# Side-chain changes in a minibinder against a RelE/ParE family toxin

The target was a bacterial type II toxin-antitoxin system RelE/ParE family toxin.

Target sequence: MTAKPYRIEWRPMAREDLRAILRYIGKDNPAGAKSFGKELREKTKTLARHPELGRHGRPGLPEWLRELIVHPNYIVFYRVLAQARTVEILRVKHAAQKTP

Starting binder sequence: MKVEFTKDELFDLMIAVLAAKRDVGPERDPEFYARLERIAAKLGRAYNALPPTEEEREERRAAQ

Predicted starting complex, target first:
């Protein structure tokens, strides 16, 4: 498998999501924020060669919508633009809710 | 009464419901999990039924 890697492009909302997450974590855990940012970058870089890694194709949902678990508490939502050979990062959301 | 959503709102709602579904988890609350799954599917079908946004049309043109 020596096909050209896909480009990784971040939608503005996804960049804002990431920025907010890093700020939130970094408030009380700067090392954790740094570690999360590194893990996220590594996981999304992996999508350049393995765009199919995330789950997709659930009934009703857009066929192109994919989900990748980066951390037990975080999901990256993305799509694969095959003609452009681009992985587009759409949103990054926290998926585990702390009770007040 | 009818409530209308834009395509962008449907996308955001769909993402919000999918995140909530994962937070609930199928073992802790299987009935609510299943309901959220059905709601996400319904939002997805509504999203798919709408024409492309202007942004989506521009992205499609650039990809060709």
């Amino acid at each position: 498998m020596t096909a050209k890697p896909y480009r990784i492009e971040w939608r503005p909302m996804a960049r804002e999501d990431l920025r907010a997450i890093l700020r939130y974590i970094g408030k009380d855990n700067p090392a954790g924020a740094k570690s999360f940012g590194k893990e996220l970058r590594e996981k999304t870089k992996t999508l350049a060669r393995h765009p199919e890694l995330g789950r997709h194709g659930r009934p009703g949902l857009p066929e192109w919508l994919r989900e990748l678990i980066v951390h037990p508490n975080y999901i990256v939502f993305y799509r694969v633009l095959a003609q452009a050979r681009t992985v587009e990062i759409l949103r990054v959301k926290h998926a585990a809710q702390k009770t007040p | 009464m009818k409530v209308e959503f834009t395509k962008d709102e449907l996308f955001d709602l769909m993402i919000a419901v999918l995140a909530a579904k994962r937070d609930v988890g199928p073992e802790r609350d299987p009935e609510f999990y299943a309901r959220l799954e059905r709601i996400a599917a319904k939002l997805g079908r509504a999203y798919n039924a709408l024409p492309p946004t202007e942004e989506e049309r521009e992205e499609r043109r650039a990809a060709q």

All structures here were computed rather than measured, so every effect on binding should be read as a prediction.

## Trial 1: p.Glu59Phe

Applied to the starting binder, p.Glu59Phe was predicted to be strongly detrimental to binding. Glu59, in the binder's third helix, had sat near the like charge of target Glu88. Phenylalanine removed that charge, yet the binder could no longer be placed reliably, perhaps because the ring was too bulky. The starting design stayed.

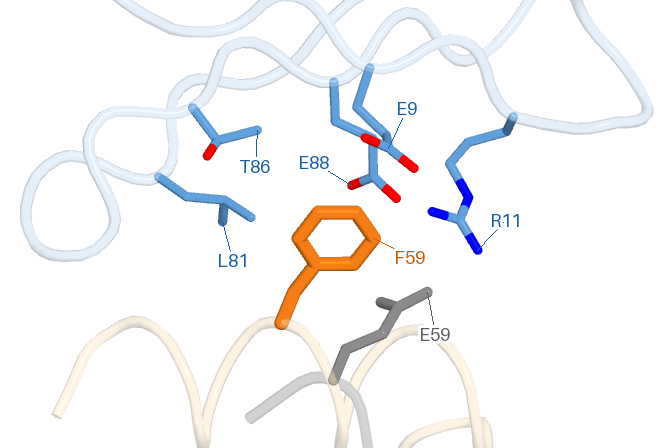
The p.Glu59Phe site, with the old side chain gray, the new one orange and target residues, including Arg11, Leu81 and Glu88, blue. Throughout, dashed lines are the polar contacts of just the one model drawn; the description keeps to bonds found in a majority of the models.

## Trial 2: p.Asp12Glu/p.Ala19Leu

Grafting p.Asp12Glu/p.Ala19Leu onto the starting design loosened its predicted grip. In the first helix, Asp12 had formed a salt bridge with target Arg91, while Ala19 grazed target Lys93, His94 and Ala95. The variant had no convincing bound arrangement and was dropped. Either longer side chain could have disturbed the fit.

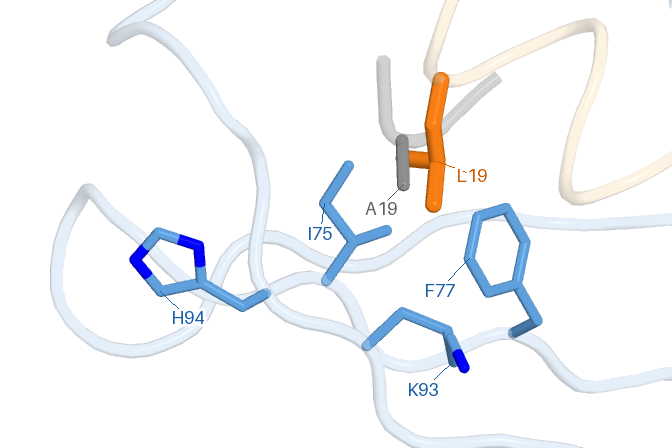
The p.Ala19Leu change beside target Ile75, Phe77, Lys93 and His94.

## Trial 3: p.Met14Leu

The change p.Met14Leu amounted to a downgrade in modelled binding. Met14, in the first helix, had rested against target Leu61, Pro62 and Leu65. With leucine the docking became uncertain, suggesting that a flexible, unbranched chain suited this hydrophobic patch better. Methionine was retained.

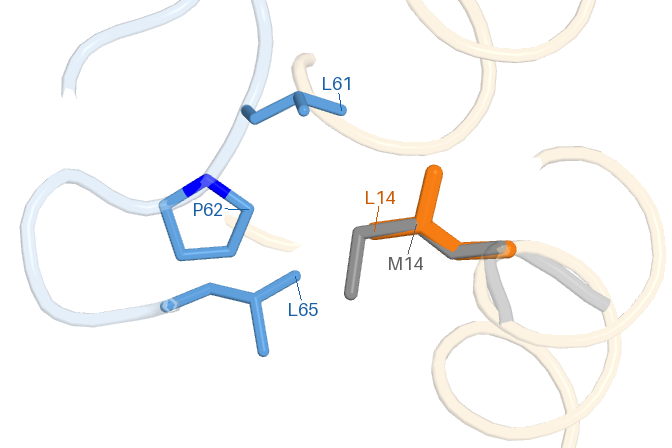
The p.Met14Leu change against target Leu61, Pro62 and Leu65.

## Trial 4: p.Glu59Ala

The next change was p.Glu59Ala, and the predicted outcome was an improvement. Where glutamate had lain near target Glu88, alanine tucked against target Trp64 and Arg79. Binder Glu55 and Glu58 also gained contact with target Leu81, and binder Glu56 with Trp64, although Met14 lost target Leu65.

Phenylalanine had removed the charge too, so alanine's small size probably mattered, letting the third helix settle against the target. This became the best design so far.

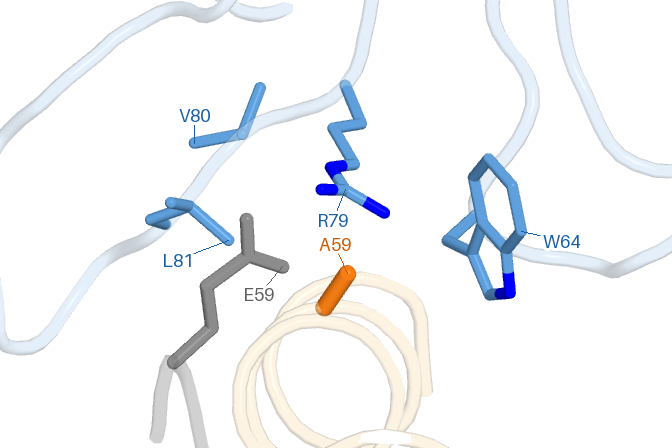
The p.Glu59Ala change near target Trp64, Arg79 and Leu81, with the old binder superposed on the new pose.

## Trial 5: p.Arg22Tyr/p.Gly44Glu

The computed effect of p.Arg22Tyr/p.Gly44Glu on binding was severely detrimental. Arg22, in the first helix, had hydrogen-bonded to the backbone of target Pro72 and Ala95 and leaned on Ile75 and Ala95. Gly44, in the second helix, had skimmed the target's Gly60–Pro62 loop.

No dependable complex emerged, and neither change was kept. Losing arginine's reach or crowding the loop could each have been responsible.

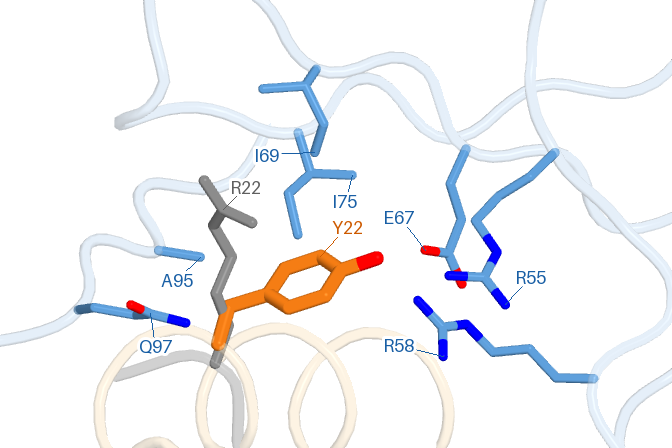
The p.Arg22Tyr change near target Glu67, Ile75 and Ala95, with the variant superposed on the earlier pose.

## Trial 6: p.Asp23Glu

For predicted binding, p.Asp23Glu was detrimental. Asp23, in the first helix, had touched target Ala95 and hydrogen-bonded to the backbone of Ala96, whereas glutamate found no lasting partner. Binder Arg22 lost its bond to target Pro72 and approached the like charge of target Arg58, while binder Arg45 and Asn48 let go of target Gly60 and Pro62, respectively. The extra methylene apparently fitted poorly in this background, and aspartate stayed.

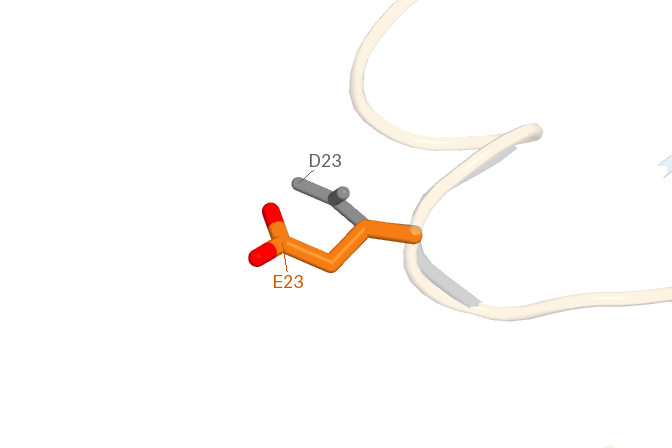
The p.Asp23Glu change, with the old binder superposed on the new pose and no target residue near enough to draw.

## Trial 7: p.Ala62Val

Applied to the best design so far, p.Ala62Val was predicted to harm binding. Ala62, in the third helix, had only brushed target Val80 and Ala82. Valine left the binder's placement unresolved and was not kept. Its branched side chain may have crowded the site or suited the helix less well.

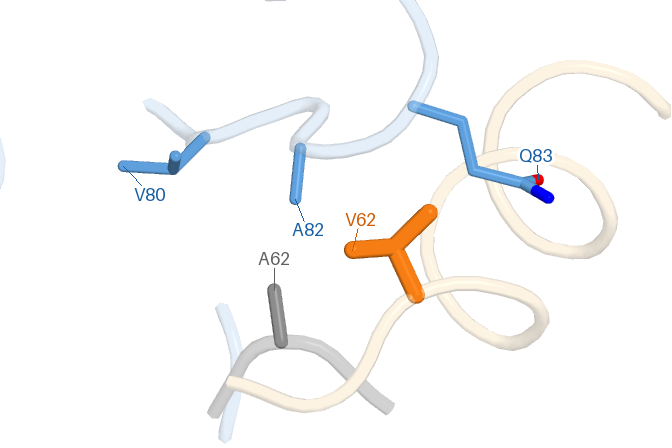
The p.Ala62Val change near target Val80, Ala82 and Gln83, with the variant superposed on the earlier pose.

## Trial 8: p.Ala40Phe/p.Ala59Phe

Grafting p.Ala40Phe/p.Ala59Phe onto the best design so far greatly loosened its modelled grip. Ala40, in the second helix, had just reached target Leu61, and Ala59 had nestled against target Trp64 and Arg79. The variant failed to dock convincingly and was dropped. This echoed the earlier trouble with Phe59, although Phe40 may also have contributed.

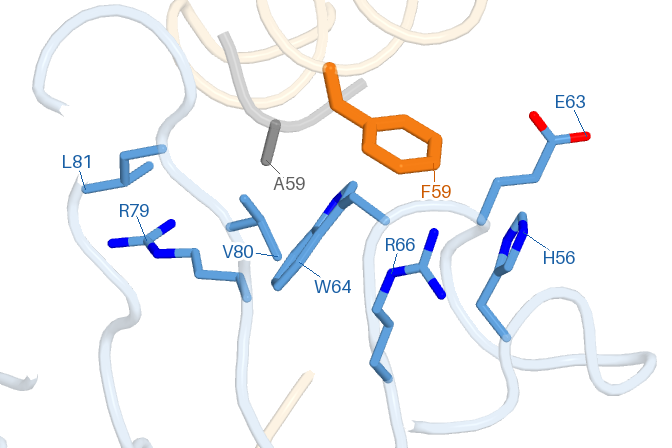
The p.Ala59Phe change among target Trp64, Arg66, Arg79 and Leu81.

## Trial 9: p.Asp23Leu

The change p.Asp23Leu represented a large downgrade in expected binding. Aspartate had contacted target Ala95 and the Ala96 backbone, but with leucine there was no trustworthy complex. Leucine's side chain cannot hydrogen-bond, so this target loop probably needed a polar partner. Aspartate again stayed.

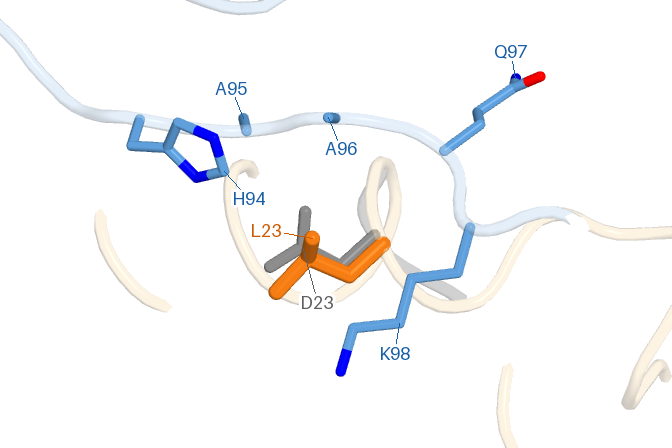
The p.Asp23Leu change beside target His94 through Lys98, with the variant superposed on the earlier pose.

## Trial 10: p.Arg60Met

The binder next received p.Arg60Met, and predicted binding declined. Arg60, in the third helix, had made glancing contact with target Trp64, and methionine made no persistent contact. So small a difference did not readily explain the result. Arginine was retained.

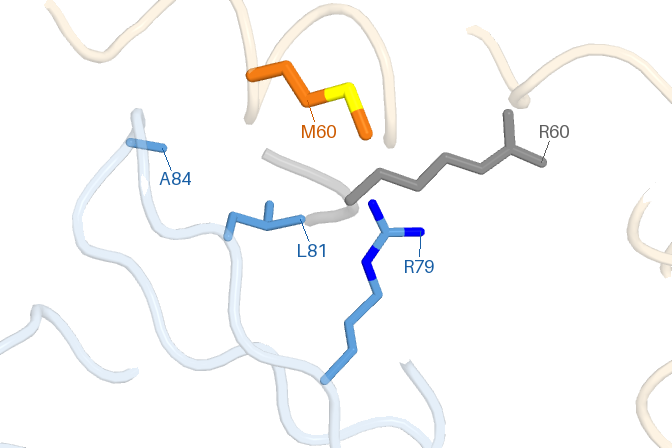
The p.Arg60Met change with target Arg79, Leu81 and Ala84, the old binder superposed on the new pose.

## Trial 11: p.Ala16Asp

The effect of p.Ala16Asp on computed binding was favorable. Ala16, in the first helix, had lacked a stable partner, whereas aspartate formed salt bridges with target Arg91 and Lys93. Binder Ala19 also settled against Lys93, while Arg22 lost its bond to the target Pro72 backbone. Placing a carboxylate beside this basic strand was the likely source of the gain, and the change was carried forward.

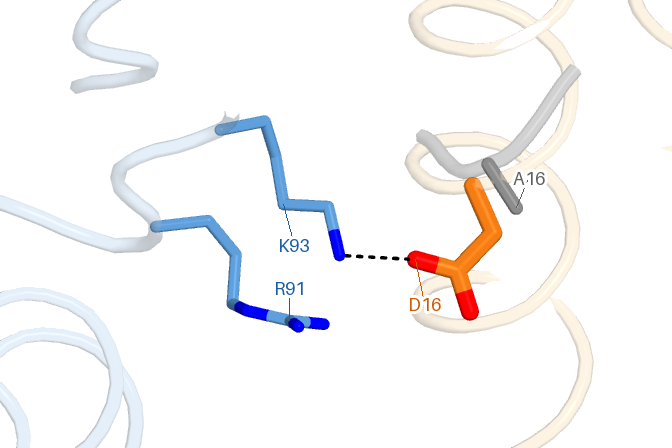
The p.Ala16Asp change beside target Arg91 and Lys93.

## Trial 12: p.Phe11Leu/p.Asp23Glu

For binding to the target, p.Phe11Leu/p.Asp23Glu was predicted to be beneficial. Phe11, in the first helix, had lain against target Trp64, Leu65 and Leu90, while the smaller leucine met Pro62 and Trp64. Asp23 by now only skirted the target's His94–Lys98 stretch, and glutamate reached His94 with a hydrogen bond. Binder Leu18 also gained contact with target Arg58.

Both changes were kept. Glu23 alone had fared worse earlier, but that was before Asp16 was present, so the credit could not simply go to Leu11.

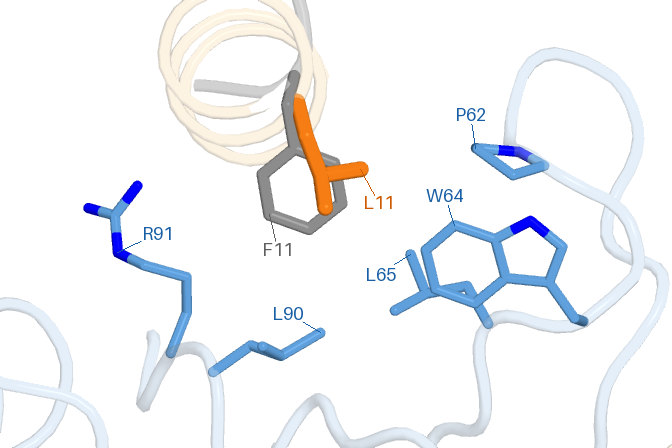
The p.Phe11Leu change among target Pro62, Trp64, Leu65 and Leu90.

## Trial 13: p.Ala63Glu

Applied to this binder, p.Ala63Glu was predicted to be detrimental to binding. Ala63, in the third helix, had rested on target Trp64. Glutamate preserved that contact and added target His56, but binder Ala59 lost target Arg79. The larger, charged residue may have shifted the helix, and it was not kept.

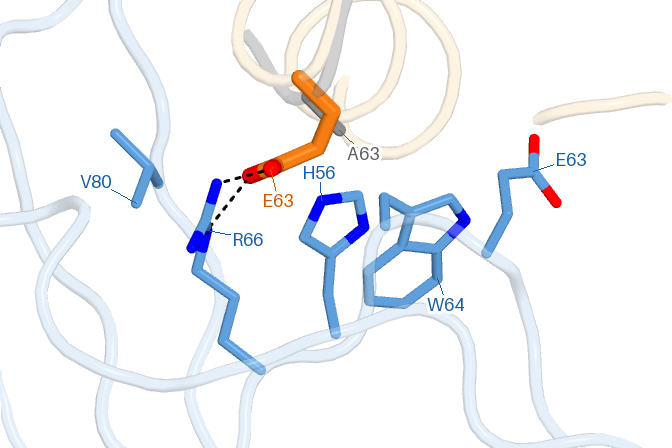
The p.Ala63Glu change near target His56, Glu63, Trp64 and Arg66.

## Trial 14: p.Leu18Tyr/p.Glu23Asn

Grafting p.Leu18Tyr/p.Glu23Asn onto the best design so far improved its predicted grip. In the first helix, Tyr18 preserved leucine's packing against target Arg58, Leu61 and Phe77 and added hydrogen bonds to Arg58 and Glu67. Asn23 still bonded to target His94, and also touched Ala95 and bonded to the backbone of His94 and Ala96. An amide both donates and accepts hydrogen bonds, which plausibly suited that backbone.

Binder Met14 gained target Pro62, while binder Ile15 lost target Lys93. Arg22 bonded to the target Ala96 backbone and traded one like-charged neighbor, target Arg58, for Arg55. Both changes went forward, their separate contributions unresolved.

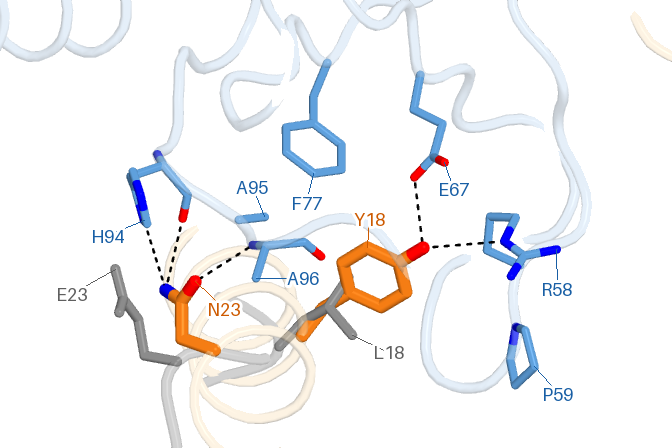
The p.Leu18Tyr/p.Glu23Asn changes with target Arg58, Glu67, Phe77, His94 and Ala96.

## Trial 15: p.Tyr18Asn

The change p.Tyr18Asn was roughly neutral for modelled binding. Asparagine kept only the contact with target Leu61, giving up Arg58, Glu67 and Phe77. Binder Arg22 lost its bond to target Ala96, touched Ile75 and neared Arg58, and binder Arg60 left target Trp64.

These losses cost surprisingly little, hinting that Asn23 had mattered more than Tyr18 in the previous trial. With no gain, tyrosine stayed.

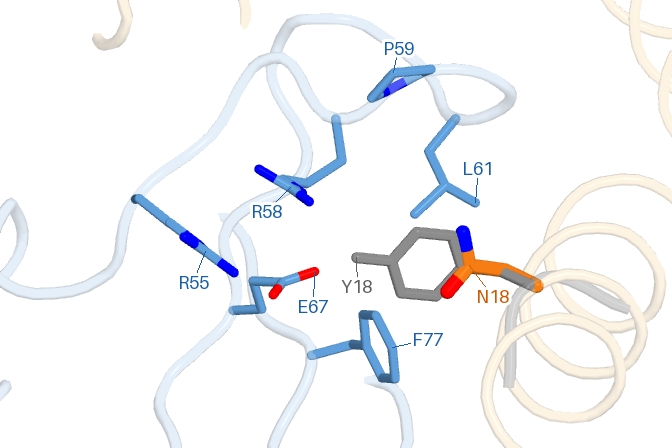
The p.Tyr18Asn change near target Arg58, Leu61, Glu67 and Phe77.

## Trial 16: p.Tyr47Gln/p.Glu55Asn

The changes p.Tyr47Gln/p.Glu55Asn were made, and predicted binding stayed about the same. Tyr47, in the second helix, had touched target Pro62, whereas glutamine had no consistent partner. In the third helix, Asn55 lay against target Arg79 and Leu81 as glutamate had, and elsewhere binder Asn23 lost target Ala95. Neither the ring nor the charge appeared essential, though opposing effects could have cancelled. The pair was not adopted.

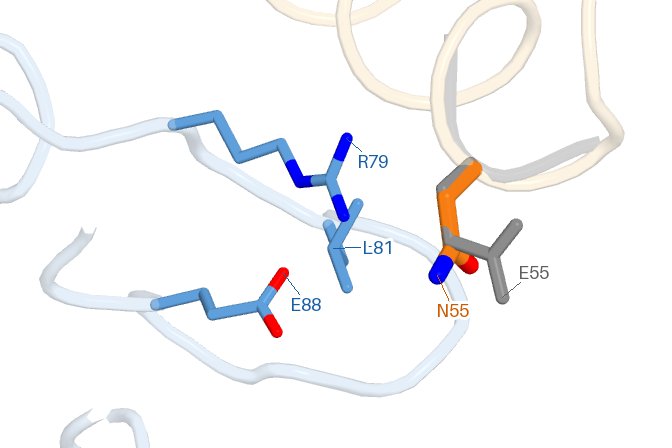
The p.Glu55Asn change beside target Arg79, Leu81 and Glu88.

## The best design overall

The design from trial 14 ranked highest, with a confidently modelled interface and far better predicted binding than the start. It carried p.Phe11Leu/p.Ala16Asp/p.Leu18Tyr/p.Asp23Asn/p.Glu59Ala.

Final binder sequence: MKVEFTKDELLDLMIDVYAAKRNVGPERDPEFYARLERIAAKLGRAYNALPPTEEEREARRAAQ

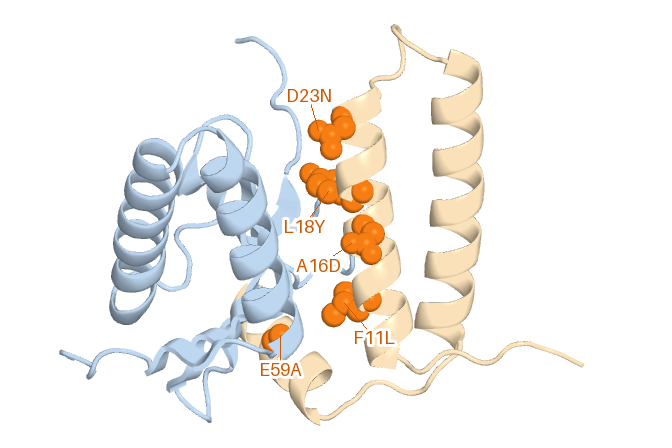
The whole final complex, with the target pale blue, the binder pale orange and side chains that differ from the start as orange spheres.

## What this target wants from a binder

The predictions favored a first helix combining hydrophobic packing with acidic and polar contacts. Binder Leu11, Met14, Ile15 and Tyr18 covered target Leu61, Pro62, Trp64, Leu65 and Phe77, with methionine preferred over leucine at 14 and more latitude at 18. Binder Asp12 and Asp16 paired with target Arg91, and Asp16 also with Lys93. Binder Arg22 formed a salt bridge with target Glu67 and, together with Asn23, hydrogen-bonded to the target's His94–Ala96 stretch.

In the third helix, the predictions favored alanine at 59, 62 and 63, against target Trp64, Arg79 and Val80, and arginine over methionine at 60. Nearby, binder Glu58 bonded to the backbone of target Ala82 through Ala84.

The clearest things to avoid were an aromatic ring at binder position 59 and a hydrophobic side chain at 23, along with the combination of Tyr22 and Glu44.